The target is the late competence development protein ComFB from Bacillota.

Target sequence: MIRNYIELTVEETVDDVIQKYKEKNPNTCTCARCRLDTMAIALNNLPTRYVVTNEGEIYTKVAMDLVGGRAQIVAAILNAIKIVQSNPRH

Starting nanobody, numbered sequentially rather than by an antibody scheme: QVQLVESGGGMVQPGGSLRLSCAASGFTFSDADFSWVRRAPGKGPEWVSSILSIFNFELYADSVKGRFTISRDNAKNTLYLQMNSLKPEDTALYYCAKDRNSDWTNSADWGQGTQVTVSS

Structure prediction before any mutation:
Amino acid sequence: MIRNYIELTVEETVDDVIQKYKEKNPNTCTCARCRLDTMAIALNNLPTRYVVTNEGEIYTKVAMDLVGGRAQIVAAILNAIKIVQSNPRH
Amino acid sequence: QVQLVESGGGMVQPGGSLRLSCAASGFTFSDADFSWVRRAPGKGPEWVSSILSIFNFELYADSVKGRFTISRDNAKNTLYLQMNSLKPEDTALYYCAKDRNSDWTNSADWGQGTQVTVSS
Repeated sequence: MIRNYIELTVEETVDDVIQKYKEKNPNTCTCARCRLDTMAIALNNLPTRYVVTNEGEIYTKVAMDLVGGRAQIVAAILNAIKIVQSNPRH
Repeated sequence: QVQLVESGGGMVQPGGSLRLSCAASGFTFSDADFSWVRRAPGKGPEWVSSILSIFNFELYADSVKGRFTISRDNAKNTLYLQMNSLKPEDTALYYCAKDRNSDWTNSADWGQGTQVTVSS
């Protein structure tokens, strides 16, 4: 199947990033709307990267470049959290 | 230009500890984000940990949480990975990676890797 690696990684990672952020910012809102707003803002500030997904197929140079870009994805999520939390709806 | 040199690998028995270092040059170290990635024999690359320049933010793969600690020393331009309670499945070639603010086809600069072997 063709999947967007960036979208998959954000989906896998966003909750960990929010939780770590809340450890230092206790007033962080974690409701479903704030979570979805965070993901949307993060994804809109990241490029797309479509990949063919197949279990165990990660030996290519392309796979290395994808894995090595993880910090940029986390940074985009952190910036999105700051934007969402600066405009509270509650 | 950008240079990353990993060191600190070696052979260790299960339960042992190693500390990997990644000496960096050719860029402003304190502004950069880093990852450790490993490649085990016969397997593709696996993300291990990342450290961001903002918020002193550290994230770990589930397979290493509680056993590995990533850190940076901005004064020495060096990234570290402290590995405790090592297991045979941790055997791999470990790379440090610097993220680049460029297109995703060249999103990271890599070192040459340092071998970690965990066997009894």

All structures and binding effects described here were computed, and none was measured.

## Candidate 1: phenylalanine at 52

With phenylalanine in place of Leu52 in the binder's CDR2, the target was predicted to be bound less well than by the starting design. Leucine had rested against Ala71, Val74 and Ala75 on a target helix. The variant could not be placed reliably, so a poor fit of the larger ring was only an inference.

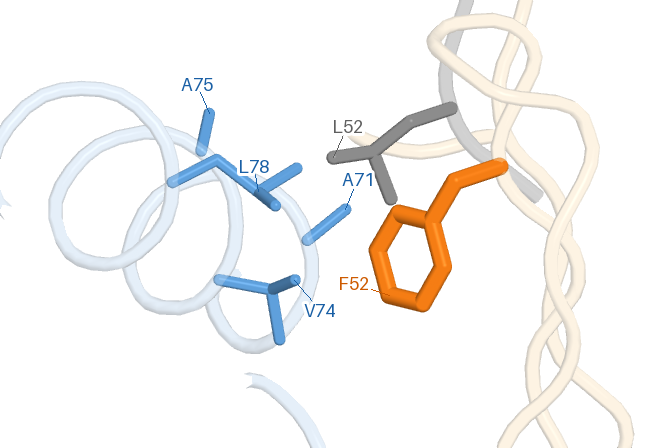
Phenylalanine (new side chain, orange) in place of Leu52 (old side chain, gray), with target residues Ala71, Val74, Ala75 and Leu78 in blue. Only one of the repeated predictions is pictured each time, with dashes for its possible hydrogen bonds; the discussion ignores those that don't recur across predictions.

## Candidate 2: aspartate at 55

Swapping in aspartate in place of Phe55 in CDR2 made the nanobody a stronger predicted binder. Phenylalanine had lain against the target's Tyr21, Leu78 and Lys82, with a backbone hydrogen bond to its Lys24. Aspartate exchanged these for a salt bridge with Lys82. The binder's Phe57 picked up target Tyr21, while its Asp99 lost some contacts. Pairing with the lysine's charge apparently suited this spot better than covering it with a ring. This candidate became the current lead.

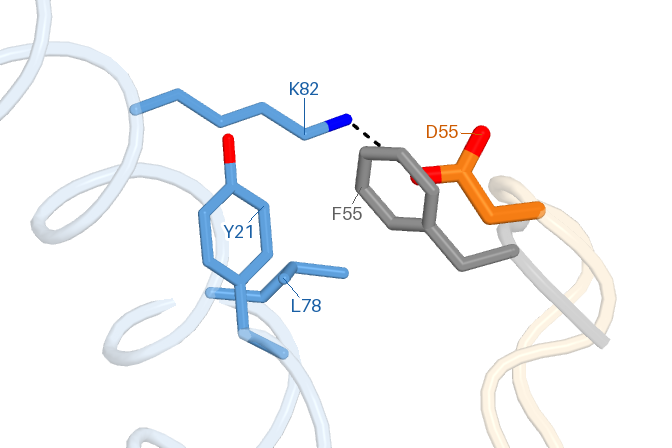
Aspartate in place of Phe55, with target Tyr21, Leu78 and Lys82.

## Candidate 3: lysine at 59

Next came lysine in place of Leu59 in CDR2, which greatly worsened modelled binding relative to the current lead. Leucine had touched the target's Asp16, Val17 and Val74. A lysine might seem a natural partner for that aspartate, but no dependable complex emerged. Putting a charge against the valines probably cost more than any pairing could repay.

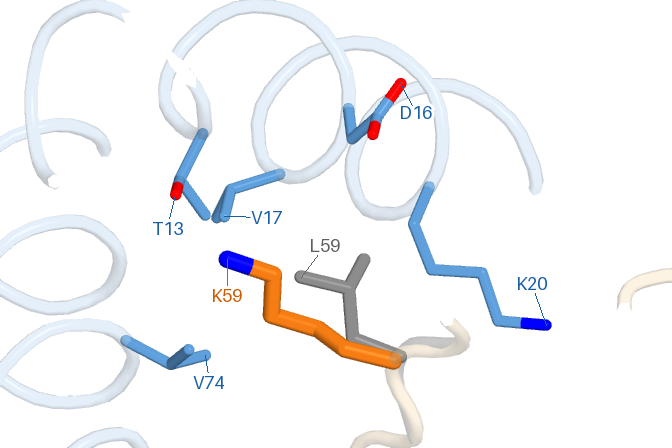
Lysine in place of Leu59, overlaid on the earlier pose, with target Asp16, Val17, Lys20 and Val74.

## Candidate 4: valine at 106

Introducing valine in place of Asn106 in CDR3 raised predicted binding by a large margin. Asparagine had made no lasting contact, whereas valine nestled against the target's Ile6, Pro47, Gly69 and Ile73. A compact hydrophobic side chain likely suited this nonpolar patch better than an amide, which needs hydrogen-bond partners when buried.

Elsewhere in the binder, Trp47 gained target Val67, the Ser102 backbone formed a hydrogen bond to target Gln72, and Trp104 let go of target Pro47 and Gln72. The valine joined Asp55 in the current lead.

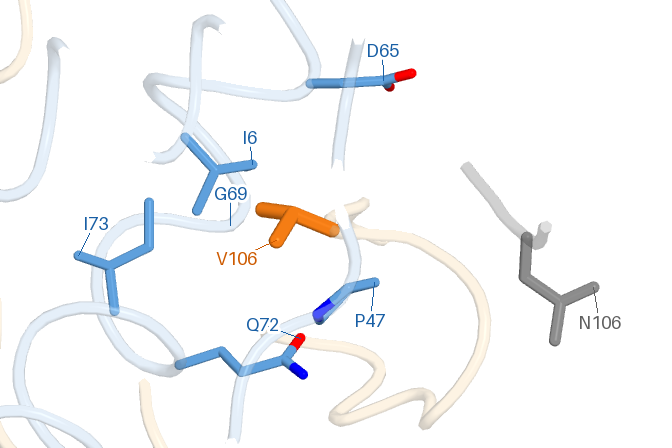
Valine in place of Asn106, with the old binder overlaid on the new pose beside target Ile6, Pro47, Gly69 and Ile73.

## Candidate 5: proline at 55

When proline was put in place of Asp55, binding was predicted to weaken. Proline leaned on the target's Leu78, but the salt bridge to its Lys82 disappeared, and binder Leu52 lost touch with target Val74. The new nonpolar contact seemed a poor trade for the charge pair.

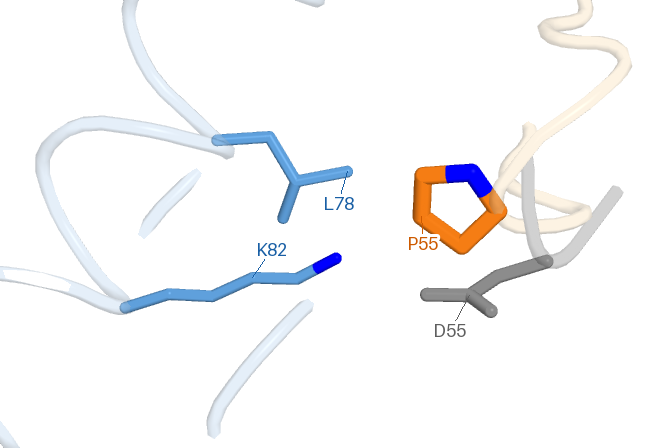
Proline in place of Asp55, with target Leu78 and Lys82.

## Candidate 6: valine at 52

With valine in place of Leu52, the target was expected to be bound less well than by the current lead. Valine still met the target's Ala71, Val74 and Ala75, and binder Ile54 gained target Leu78. However, the binder's Trp47 and Leu59 lost target Val67 and Val74, respectively. Since both a larger and a smaller side chain fell short, leucine's size and shape probably mattered for seating the surrounding surface.

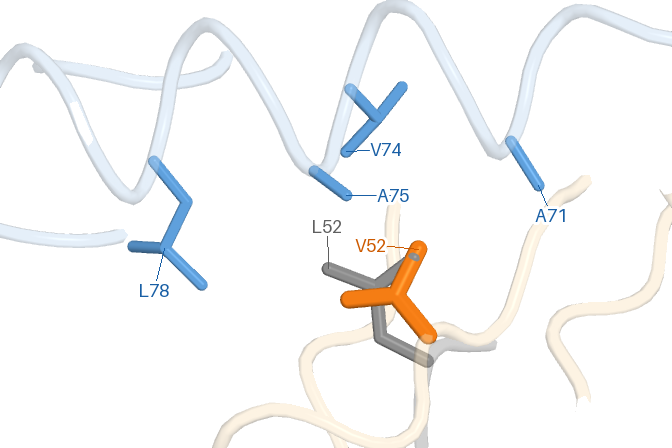
Valine in place of Leu52, with target Ala71, Val74, Ala75 and Leu78.

## Candidate 7: leucine at 55

Swapping in leucine in place of Asp55 left a far weaker predicted binder. Leucine resembles aspartate in outline but cannot form its salt bridge with target Lys82, and the variant settled into no trustworthy arrangement. Phenylalanine, proline and leucine had now all trailed aspartate, pointing to charge as the useful property.

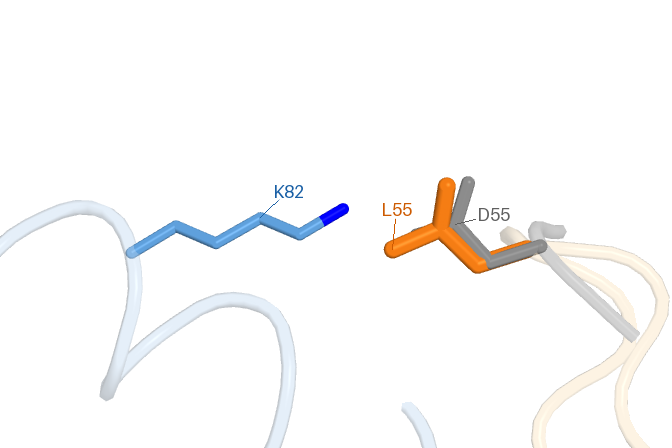
Leucine in place of Asp55, overlaid on the earlier pose, with target Lys82.

## Candidate 8: glutamine at 57

Glutamine in place of Phe57, in CDR2, sharply worsened computed binding. The ring had spanned the target's Val17, Lys20 and Tyr21 on one helical stretch and Val74 and Leu78 on another. The variant's position on the target was uncertain, but a flexible polar side chain presumably could not replace such broad hydrophobic coverage.

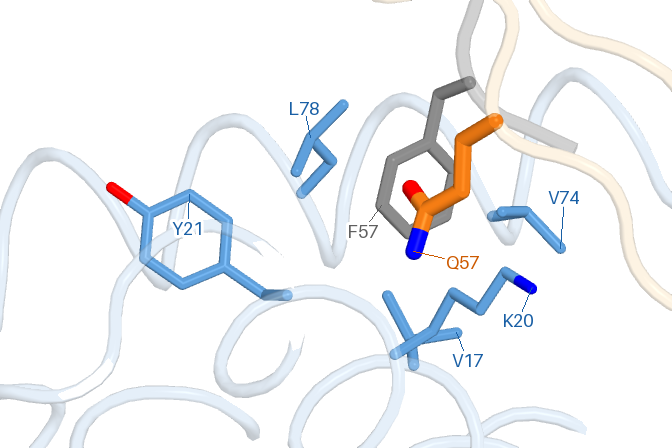
Glutamine in place of Phe57, with target Val17, Lys20, Tyr21, Val74 and Leu78.

## Candidate 9: glutamine at 101

Introducing glutamine in place of Asn101 in CDR3 left predicted binding about the same. Both amides only grazed the target's Gln72, so the extra length had little to act on. The binder's Asp99 lost its hydrogen bond to the backbone of that glutamine at no evident net cost. The current lead kept Asn101.

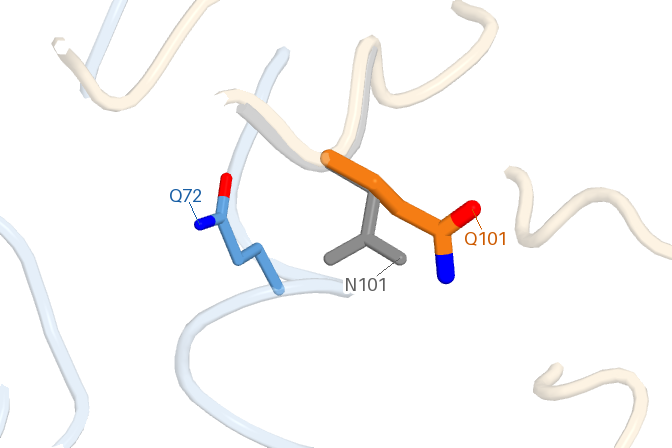
Glutamine in place of Asn101, with target Gln72.

## Candidate 10: tyrosine at 50

When tyrosine was put in place of Ser50 in CDR2, binding was predicted to weaken greatly. Serine had sat against the target's Ala71. Tyrosine kept that contact, reached the target's Arg70 and Val74, and hydrogen-bonded to the arginine. Yet binder Trp47 lost target Val67 and Arg70, and binder Leu59 lost target Val17. The bulky ring seemed to win its contacts by displacing its neighbours.

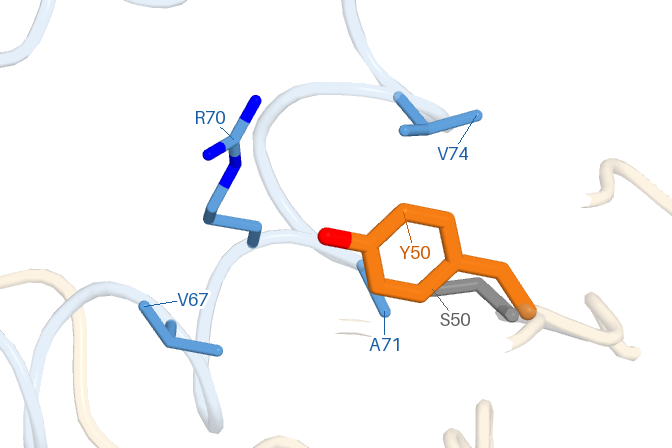
Tyrosine in place of Ser50, with target Val67, Arg70, Ala71 and Val74.

## Candidate 11: leucine at 99

With leucine in place of Asp99 in CDR3, the target was predicted to be bound far less well than by the current lead. Aspartate had touched the target's Ala71 and Gln72 and hydrogen-bonded to the latter's backbone. Leucine met target Val67 and Gly68 instead, and the whole binder moved, pulling its framework Pro45 off target Ala63, Met64 and Val67. New contacts from the binder's Ser35, Trp47 and Ile54 did not compensate. Leucine may have been too bulky for the original arrangement.

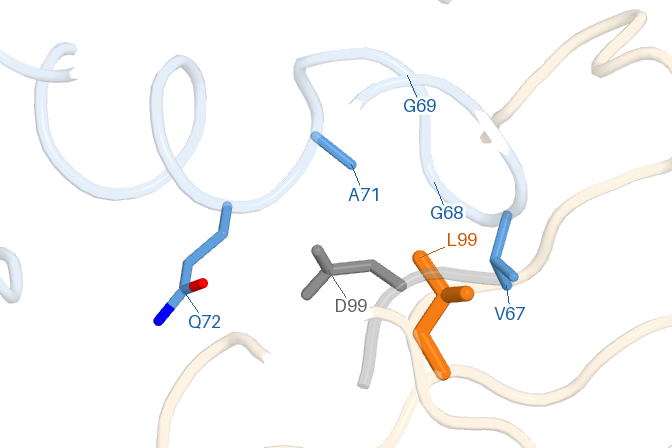
Leucine in place of Asp99, with target Val67, Gly68, Ala71 and Gln72.

## Candidate 12: phenylalanine at 99

Swapping in phenylalanine in place of Asp99 gave a much weaker binder in the predictions. The ring lay on the target's Val67, Gly68 and Ala71, giving up aspartate's hold on target Gln72. Again the binder shifted: its Ile54 and Leu59 found new partners, but its Pro45 left target Ala63 and Met64, and its Ser50 left target Ala71. This reinforced the impression that position 99 had little room.

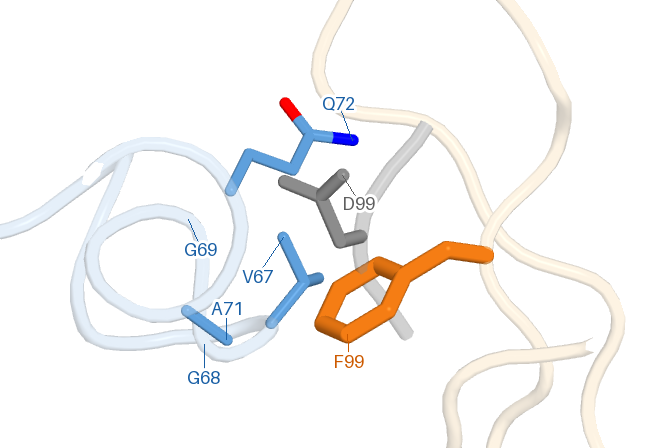
Phenylalanine in place of Asp99, with target Val67, Gly68, Ala71 and Gln72.

## Candidate 13: glycine at 102

Glycine in place of Ser102, in CDR3, made modelled binding far worse. Serine's backbone had hydrogen-bonded to the target's Gln72, which glycine merely brushed. Glycine has the same backbone groups but much more freedom to rotate, so it may have loosened the loop that held them in position.

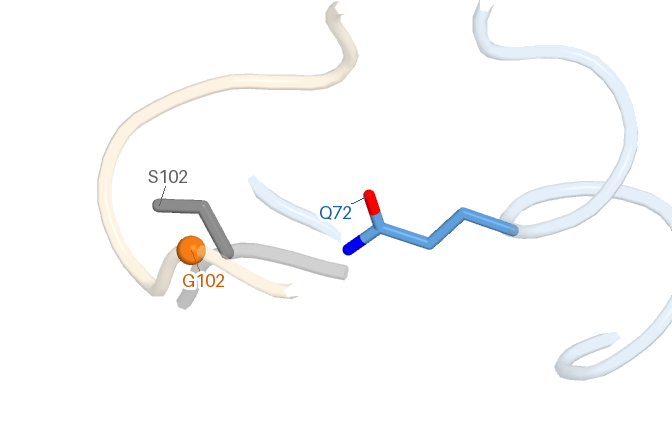
Glycine in place of Ser102, with target Gln72.

## Candidate 14: alanine at 99

Introducing alanine in place of Asp99 raised predicted binding. Alanine only skimmed the target's Gly68, Ala71 and Gln72, without aspartate's closer packing or hydrogen bond, so contacts alone did not explain the gain. One reading was that it avoided the cost of stripping water from a charge while adding none of the bulk of leucine or phenylalanine. The current lead now carried Asp55, Ala99 and Val106.

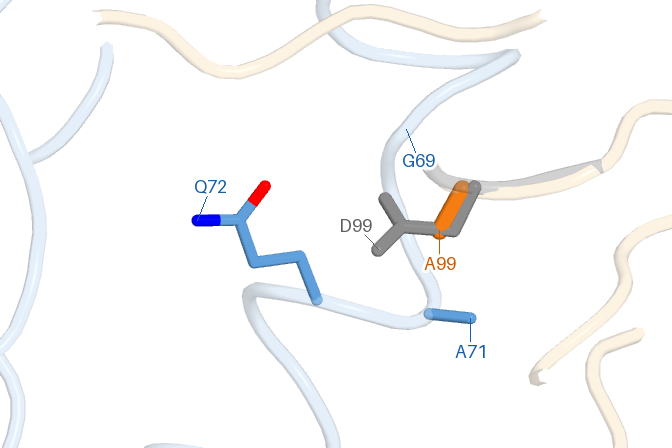
Alanine in place of Asp99, with target Gly69, Ala71 and Gln72.

## Candidate 15: tyrosine at 106

When tyrosine was put in place of Val106, binding was expected to weaken. Tyrosine kept the target's Ile6, Pro47 and Ile73, exchanged its Gly69 for Leu46 and Leu66, and hydrogen-bonded to the Pro47 backbone. Meanwhile the binder's Trp47, Ala97 and Ser102 lost their interactions with target Val67, Gly68 and Gln72, respectively. The larger ring plausibly propped the rest of the surface away.

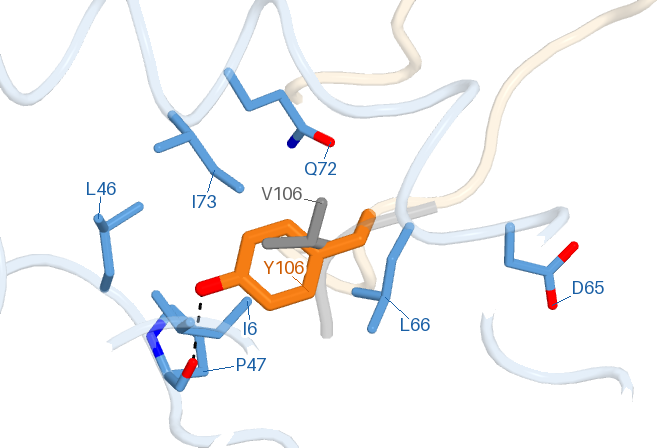
Tyrosine in place of Val106, with target Ile6, Leu46, Pro47, Leu66 and Ile73.

## Candidate 16: phenylalanine at 102

With phenylalanine in place of Ser102, the target was predicted to be bound about as well as by the current lead. The backbone hydrogen bond to target Gln72 survived. Taken with the glycine result, this suggested that backbone shape mattered more here than side-chain chemistry. Serine was retained.

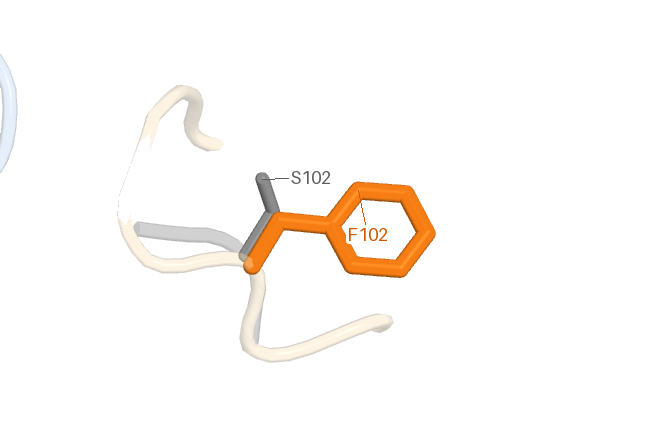
Phenylalanine in place of Ser102, with no target residue near enough to be drawn.

## Candidate 17: asparagine at 108

Swapping in asparagine in place of Ala108 in CDR3 left a weaker predicted binder. Like alanine, it rested on the target's Gly68, and it added hydrogen bonds to target Asp65. Binder Trp110 also bonded to that aspartate, and binder Tyr95 reached target Met64. However, the binder's Trp47, Ala97 and Val106 lost target Val67, Gly68 and Ile6, respectively. Hydrogen bonds must compete with water, and these apparently failed to repay the lost packing.

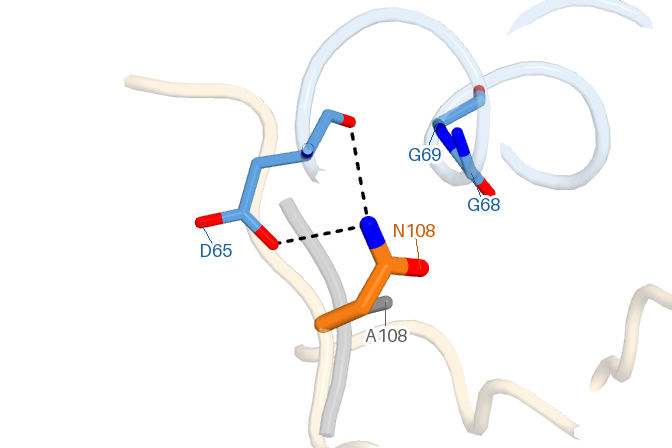
Asparagine in place of Ala108, with target Asp65, Gly68 and Gly69.

## Candidate 18: tryptophan at 57

Tryptophan in place of Phe57 greatly worsened computed binding. It touched the same target residues as phenylalanine, but the binder moved. Its Ile54 gained target Ala75, Leu78 and Asn79, while its Pro45 lost target Ala63, Met64 and Val67. Accommodating the larger ring seemed to sacrifice framework contact. With glutamine also faring badly, both size and hydrophobicity appeared to count.

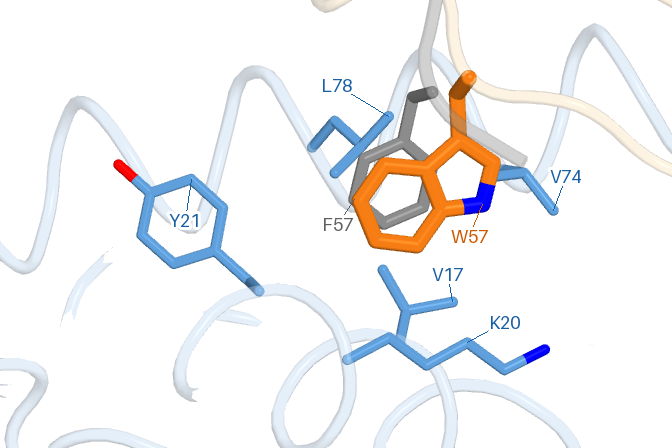
Tryptophan in place of Phe57, with target Val17, Lys20, Tyr21, Val74 and Leu78.

## What the predictions favored

The best design was candidate 14, with aspartate in place of Phe55, alanine in place of Asp99 and valine in place of Asn106. It was predicted to bind far better than the start, and its interface was modelled with confidence.

Final sequence: QVQLVESGGGMVQPGGSLRLSCAASGFTFSDADFSWVRRAPGKGPEWVSSILSIDNFELYADSVKGRFTISRDNAKNTLYLQMNSLKPEDTALYYCAKARNSDWTVSADWGQGTQVTVSS

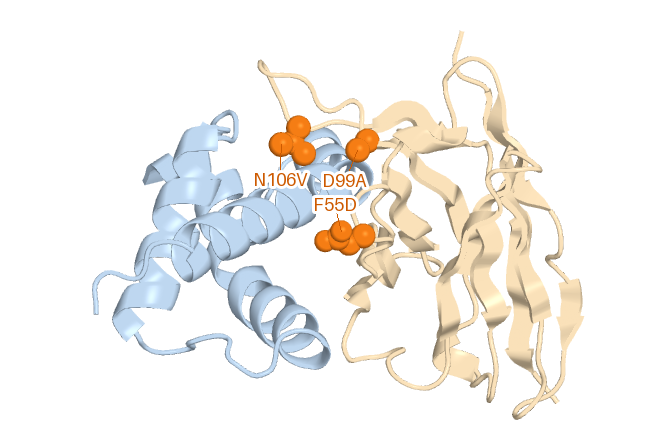
The final complex, with the target in pale blue, the binder in pale orange and the side chains that differ from the start as orange spheres.

The predictions favored closely fitted hydrophobic side chains against ComFB's helices. In the binder's CDR2, these were Leu52, Phe57 and Leu59, gathered around target Val74. In CDR3, a compact valine at 106 covered the patch around target Ile6, Pro47 and Ile73. Framework residues Val37, Pro45, Trp47 and Trp110, never themselves swapped, lay along the target from Ala63 to Arg70.

Polar interactions were favored at particular spots: an aspartate at binder position 55 facing target Lys82, and a backbone at 102 able to bond to target Gln72. The binder's Lys65 also paired with target Asp16. Small side chains did best at binder positions 50, 99 and 108, opposite the target's Gly68 and Ala71.

The predictions argued against adding bulk at those small positions, resizing Leu52, enlarging Phe57 or Val106, putting polar side chains at 57 or 59, removing the charge at 55, or placing glycine at 102. Extra contacts at a swapped residue repeatedly failed to help when a larger side chain cost the framework its packing on the target.